# Designing a nanobody against a helical face of a DUF2203 protein

The site on this DUF2203 domain-containing protein, from a Gammaproteobacteria bacterium, is a helical surface where leucines and valines lie among acidic and basic side chains. A binder must cover the nonpolar parts without burying charges unpaired.

Target: MNTRSEPLNHTVIHIGAESRYFTLAEAQALLPVLRKISRESQRLLAPVQDDLSHAIPGSREHAVLQQEYARLVQAWKQKMERLGVETRSLWNVDLHTGDGCLCWRFPEHSILYWHAADEDCSNRRPLQQVIEEHDPDWVGI

Starting nanobody: QVQLQESGGGLVQPGGSLRLSCAASGTSFDLHFMGWYRQAPGKERELVASITRFGMTDYAESVEGRFTISRDNVKNTLYLQMNSLKPEDTAMYYCRDVRSNSWGQGTQVTVSS

The two are predicted to dock like this:
Amino acid sequence: MNTRSEPLNHTVIHIGAESRYFTLAEAQALLPVLRKISRESQRLLAPVQDDLSHAIPGSREHAVLQQEYARLVQAWKQKMERLGVETRSLWNVDLHTGDGCLCWRFPEHSILYWHAADEDCSNRRPLQQVIEEHDPDWVGI
Amino acid sequence: QVQLQESGGGLVQPGGSLRLSCAASGTSFDLHFMGWYRQAPGKERELVASITRFGMTDYAESVEGRFTISRDNVKNTLYLQMNSLKPEDTAMYYCRDVRSNSWGQGTQVTVSS
């Protein structure tokens, strides 16, 4: 069953220019790529985080390391955006379905959560429950 | 565990050039965040140039455009190319590995007026 809101004229939600809509099958097919890119980014970020823990907060050294950390996070976000997915924070990926988002959080092995368009990842629900309750049109092949 | 040894200092005329080297040894071949520091007599030690493991560099304003930091990870060596030297650059120069808080013994650079 479609969960689309009937009166959309007054609640139009702006989706970013790089976002696209996914079926569950398309999202799951993309997952190995999302995981690979995220693992590579984690390998680069981990030693920078360690270096930050050894630098004195407020020092010039700490500021340089913060800039490197930010650059690596931005590079990960840009790679995610090129795949048509949305990131609001590190490791959290939203794949738009039209009426909400499939939620994936690195390093999860599967896409198991969804949230409505007016919610975020903190309110994500088990995907199987959403499927059973709403029979959404993005689950099919 | 990381041991650092600087070399390449000396006496040079204003406008001259020197290249400092910092050889790293010990159990680690991966230099993380490395920096060159200097200390003139009666002054605080200051960060002159730094380089991260991925090659991002930063310079003090007083040396920007004249000094270049670089690293050879195969040789485990940090470099500082110093051009257009001024008397104000006279100092003891130290390399440092920030992660281990290891310092070298220093190398003197003297720019004669």

Each chain is numbered sequentially, with no antibody numbering scheme. Every structure and binding effect here is a computed, presumably reasonable estimate, and none was measured.

## 1. F54→R

In the starting nanobody, the initial working design, F54 of CDR2 lay against target L44, V48, E68 and L72. The calculation strongly disfavored arginine there and gave no reliable pose. A charge probably suited this largely nonpolar patch poorly.

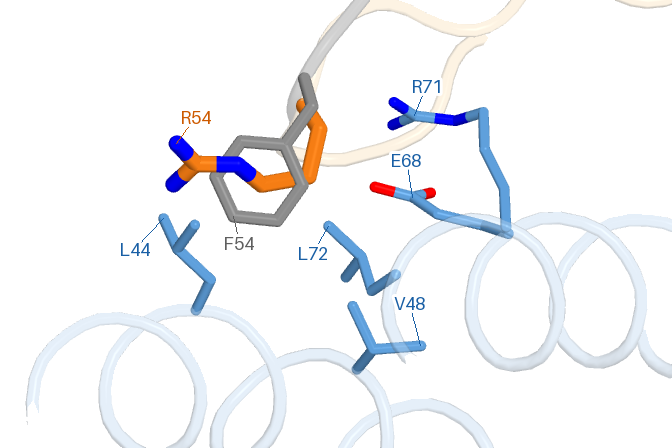
F54→R beside target L44, V48, E68 and L72, with the old side chain gray, the new one orange and target residues blue. In every panel, a dashed line is a polar contact in that particular model; the description keeps to bonds found in a majority of the models.

## 2. D58→G and R99→Y

D58 in CDR2 paired with target R60 and touched V64, while R99 in CDR3 paired with target D50 and touched H54. The predicted effect was strongly negative, leaving the binding mode uncertain. Losing salt bridges may have contributed, but neither mutation could be blamed individually.

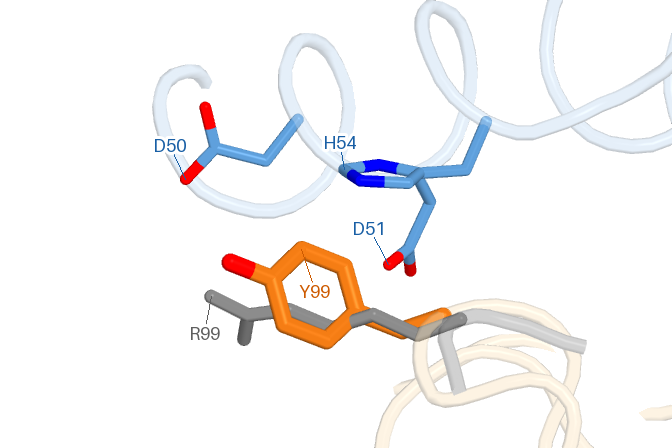
R99→Y near target D50, D51 and H54.

## 3. F33→H

F33 in CDR1 rested on target E61, V64 and L65. The histidine variant was expected to be a much weaker binder and could not be placed reliably. Its smaller, more polar ring presumably covered the valine and leucine less well.

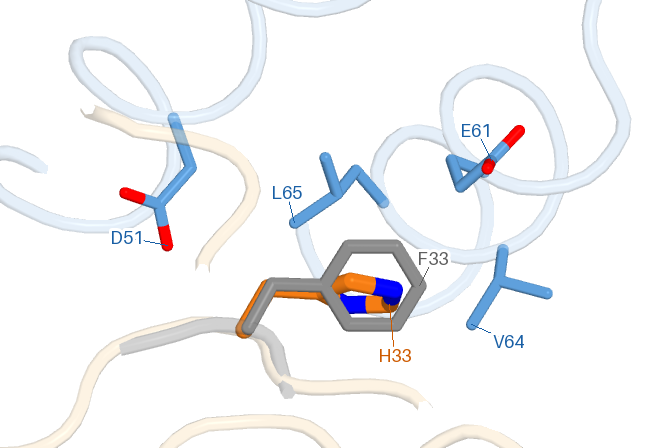
F33→H near target E61, V64 and L65.

## 4. T52→K and R99→K

T52 in CDR2 hydrogen-bonded to target E68, and R99 bridged to target D50. The lysine pair was heavily disfavored by the calculation, with no dependable pose. Position 99 kept its charge, so crowding at 52 was a plausible but untested cause.

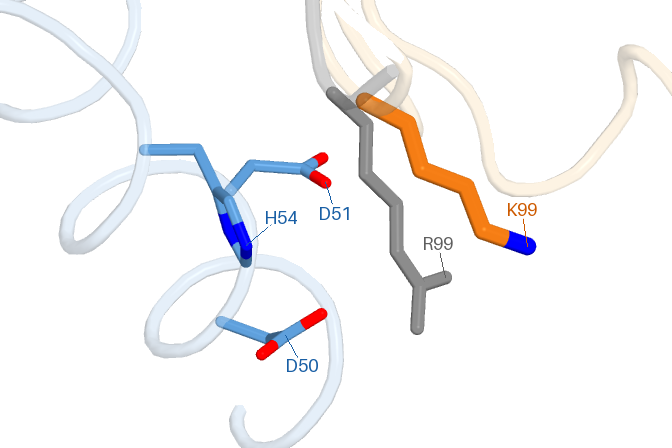
R99→K near target D50, D51 and H54, with the variant overlaid on the earlier pose.

## 5. D58→A

D58, the partner of target R60 and neighbor of V64, was now changed alone. The predicted effect was negative, and the pose became uncertain. Alanine cannot form a salt bridge, which suggested that the acid helped hold the interface together.

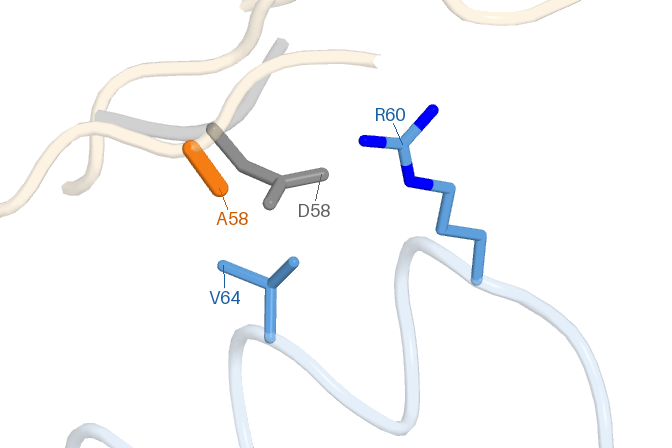
D58→A near target R60 and V64.

## 6. R99→A

This mutation shortened the side chain that reached target D50 and H54. Predicted binding was essentially unchanged, and the mutation was not kept. The A99 backbone hydrogen-bonded to target H54, and binder V98 settled against target H54 and A55, perhaps offsetting the lost salt bridge.

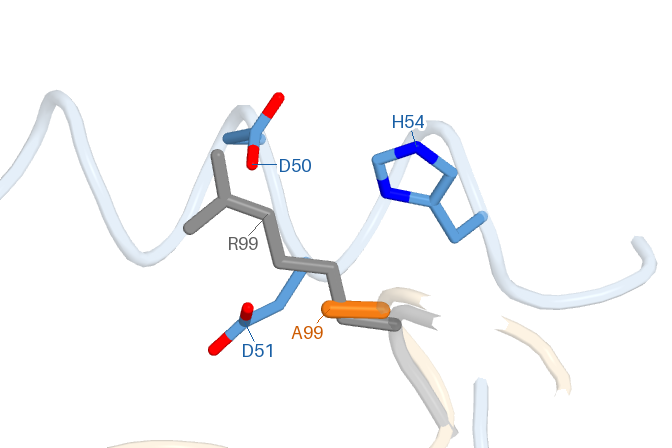
R99→A near target D50, D51 and H54.

## 7. F54→R and M56→Y

F54 covered the patch around target L44, and nearby M56 lay along target V64, Q67 and E68. The calculation strongly disfavored the combination and found no trustworthy pose. Arginine at 54 had done the same alone, so little could be learned about tyrosine at 56.

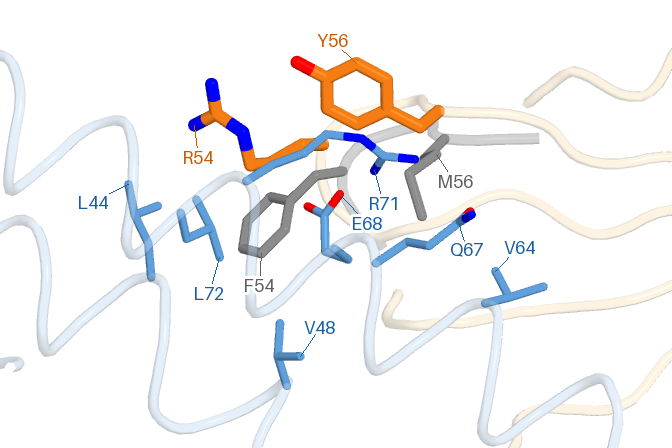
F54→R and M56→Y among target L44, V48, V64, Q67, E68 and L72.

## 8. F54→Y and R99→V

F54 contacted target L44, V48, E68 and L72, while R99 paired with target D50. This variant was expected to be a stronger binder and became the working design.

Y54 preserved the ring's packing and added a hydrogen bond to the target L44 backbone, while its own backbone bonded to target E68. V99 touched target D51 and H54, and M56 reached target R71. The added hydroxyl was an attractive explanation, although the two mutations were not separated.

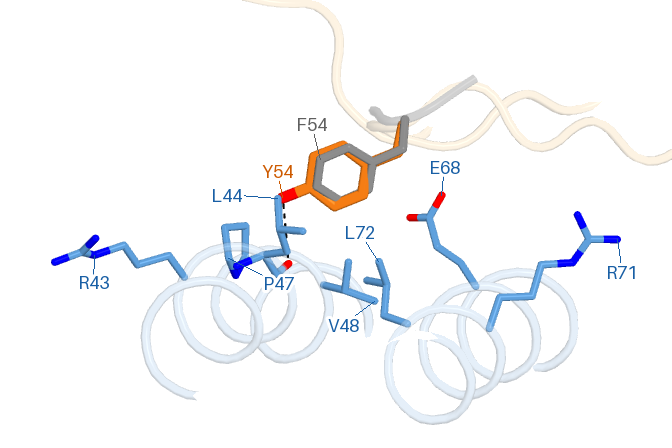
F54→Y near target L44, V48, E68 and L72.

## 9. S50→L, Y54→T, Y59→K and V99→R

S50 only grazed target V64, Y54 covered the patch around target L44, the Y59 backbone bonded to target R60, and V99 touched target D51 and H54. The predicted effect was positive, and all four mutations entered the working design.

L50 packed against target R60 and E61, and R99 regained its salt bridge to target D50. K59 kept the backbone bond. T54 hydrogen-bonded to target E68 but gave up L44 and V48. Fuller packing at 50 or the restored charge at 99 may have outweighed that loss.

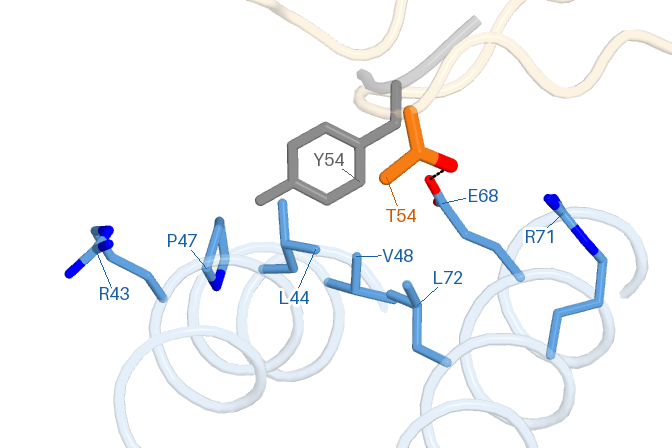
Y54→T near target L44, V48, E68 and L72.

## 10. K59→Y

K59 held target R60 through its backbone. Restoring tyrosine made no appreciable predicted difference, so lysine stayed. The backbone bond persisted, and R99 also paired with target D51. The side chain at 59 seemed to matter little between these two choices.

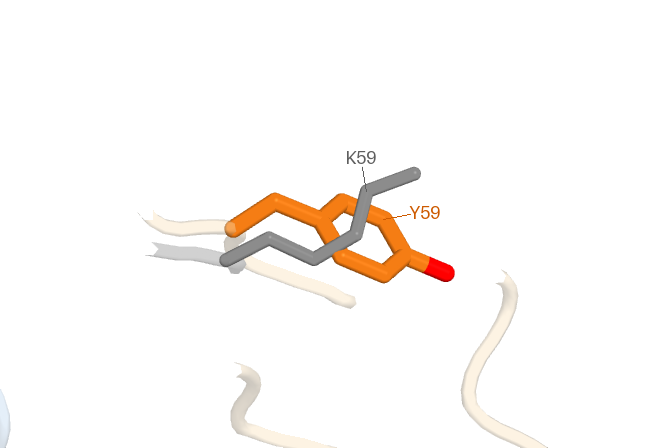
K59→Y, with no target residue close enough to be drawn.

## 11. R53→G

R53 in CDR2 touched target P47 and paired with D51. The calculation was indifferent to glycine, which was not adopted. G53 made no lasting contact, and T54 and V98 lost some of theirs. However, R99 took up target P47 and D51, apparently standing in for the missing arginine.

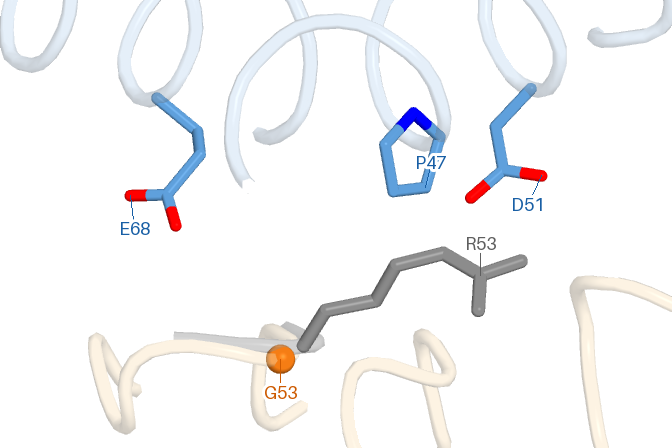
R53→G near target P47, D51 and E68.

## 12. T52→Y, T54→I, K59→R and R99→Y

Both threonines hydrogen-bonded to target E68, the K59 backbone to target R60, and R99 engaged target D50 and H54. A much weaker binder was predicted, with no reliable pose. Replacing both small hydroxyl side chains beside target E68 may have been costly, though the cause was not isolated.

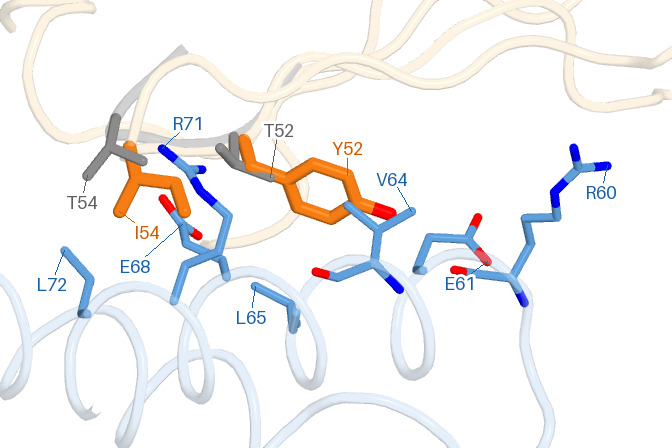
T54→I and T52→Y near target V64, E68 and L72, with the variant overlaid on the earlier pose.

## 13. T54→Y

T54 bonded to target E68 and touched L72. Tyrosine was favored by the calculation and joined the working design.

The ring again reached target L44 and V48, with hydrogen bonds to the L44 backbone and from its own backbone to target E68 and R71. R99 added a salt bridge to target D51. This single mutation showed a predicted preference for tyrosine over threonine, probably because it covered the patch and also satisfied a backbone polar group.

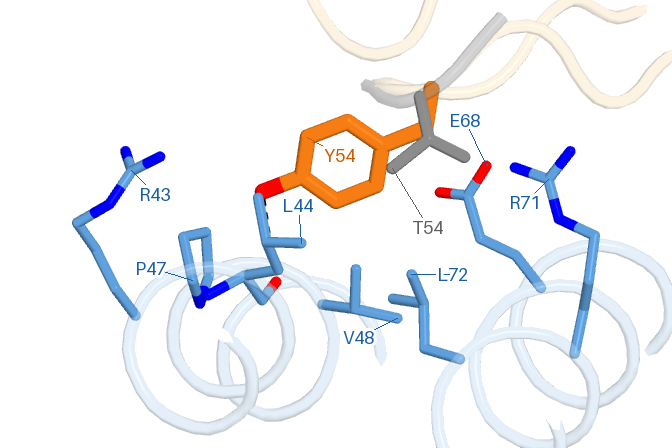
T54→Y near target L44, V48, E68, R71 and L72.

## 14. R53→P and K59→Y

R53 contacted target P47 and D51 and bonded through its backbone to E68, while K59 held target R60. The predicted effect was negative. Both new residues only brushed the target, and R99 lost target H54. Since K59→Y had been neutral earlier, proline was the likelier cause: unlike glycine, it constrains the loop and lacks a backbone NH.

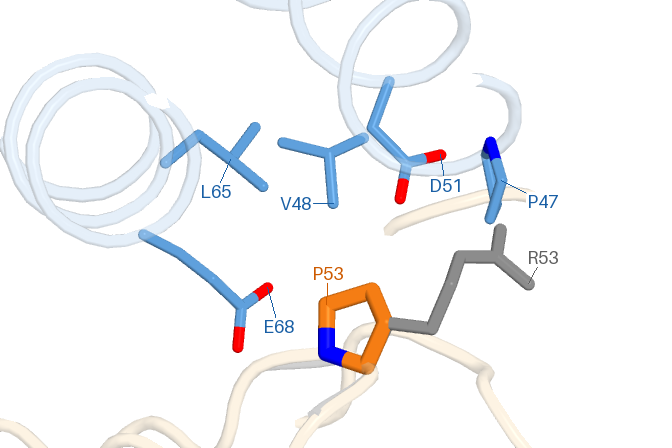
R53→P near target P47, D51 and E68.

## 15. M56→I and D58→P

M56 spanned target V64, Q67, E68 and R71, and D58 paired with target R60. The variant was expected to bind more weakly. I56 retained only target E68 and R71, and P58 only V64. Binder L50 and K59 also lost target R60, suggesting a wider loosening around that arginine.

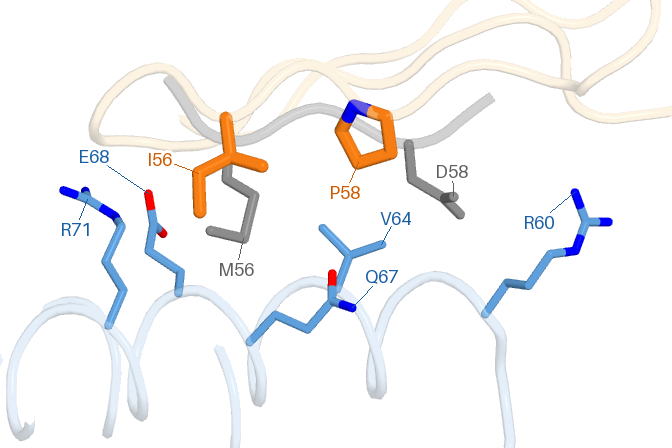
M56→I and D58→P near target R60, V64, Q67, E68 and R71.

## 16. T52→N, R53→K, M56→E and R99→N

T52 and M56 lay against target V64 and E68, while the arginines engaged target D50 and D51 between them. The calculation strongly disfavored this set and left the pose unresolved. Repulsion between the new glutamate and target E68 was one possible cause among several.

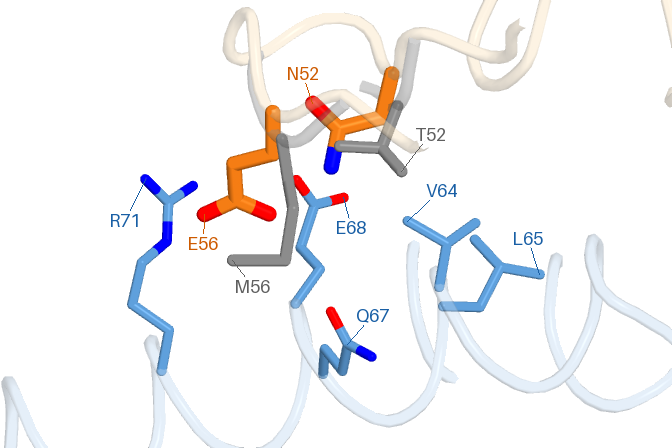
M56→E and T52→N near target V64, Q67 and E68, with the variant overlaid on the earlier pose.

## 17. S28→L, L50→S, M56→S and V98→L

S28 in CDR1 had no stable contact. L50 covered target R60, E61 and V64, M56 spanned target V64 to R71, and V98 touched target E61. The predicted effect was sharply negative.

L28 remained unengaged, L98 shifted to target H54 and A55, and S50 merely skimmed target V64. S56 hydrogen-bonded to target E68 and R71, but those bonds probably could not replace the packing lost around V64.

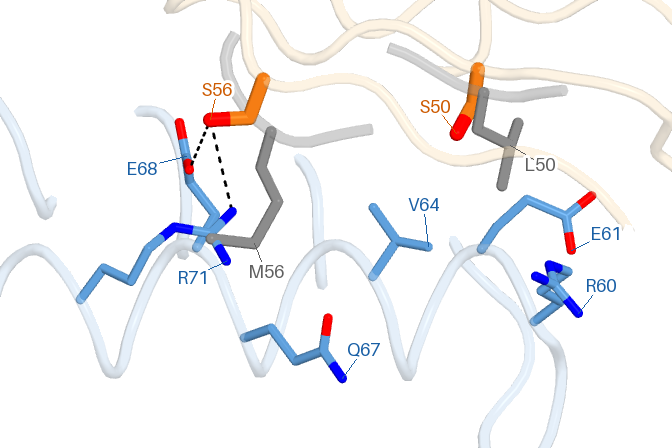
M56→S and L50→S near target R60, V64, E68 and R71.

## 18. L50→Q, Y54→K, D58→N and R96→H

L50 and Y54 supplied packing around target V64 and L44, while D58 and R96 paired with target R60 and E61, respectively. This variant was expected to be a far weaker binder and had no credible pose. It altered packing and charge pairing together, so the loss could not be apportioned.

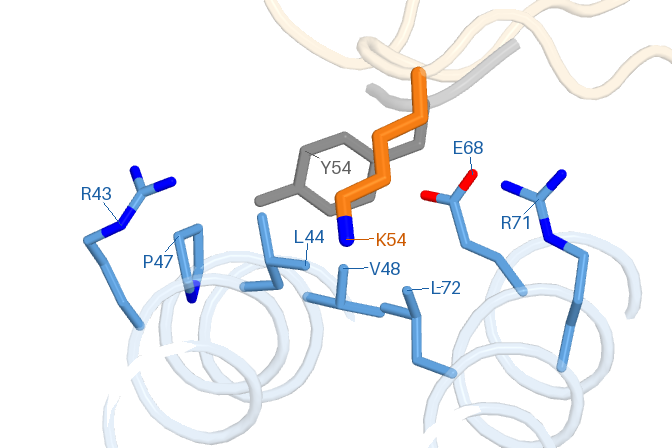
Y54→K near target L44, V48, E68 and L72, with the variant overlaid on the earlier pose.

## What the predictions favor at this site

The best design was variant 13, which differed from the start by S50→L, F54→Y and Y59→K. It had a confidently modelled interface and was predicted to bind much more strongly than the starting nanobody.

Final nanobody: QVQLQESGGGLVQPGGSLRLSCAASGTSFDLHFMGWYRQAPGKERELVALITRYGMTDKAESVEGRFTISRDNVKNTLYLQMNSLKPEDTAMYYCRDVRSNSWGQGTQVTVSS

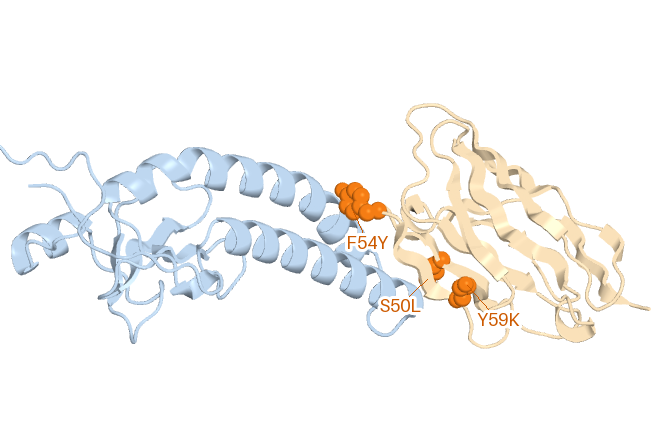
The final complex, with the target pale blue, the binder pale orange and side chains that differ from the start as orange spheres.

The predictions favored an aromatic ring at binder position 54, with tyrosine covering target L44, V48 and L72 and bonding to the L44 backbone. They also favored nonpolar cover around target V64. F33 had direct support there, whereas L50, M56 and the small, hydrogen-bonding T52 were tested only in combinations.

Among the charge pairs, binder D58 with target R60 had the clearest support. The final model also paired binder E61 with target R60, and binder R96 with target E61. Binder R53 and R99 faced target D50 and D51, yet each could be removed singly at little predicted cost. Position 59 accepted lysine or tyrosine.

The calculations argued against a positive charge at 54, histidine at 33 and loss of the acid at 58. More tentatively, they discouraged larger side chains at 52, proline at 53 or 58, and polar replacements at 50 and 56.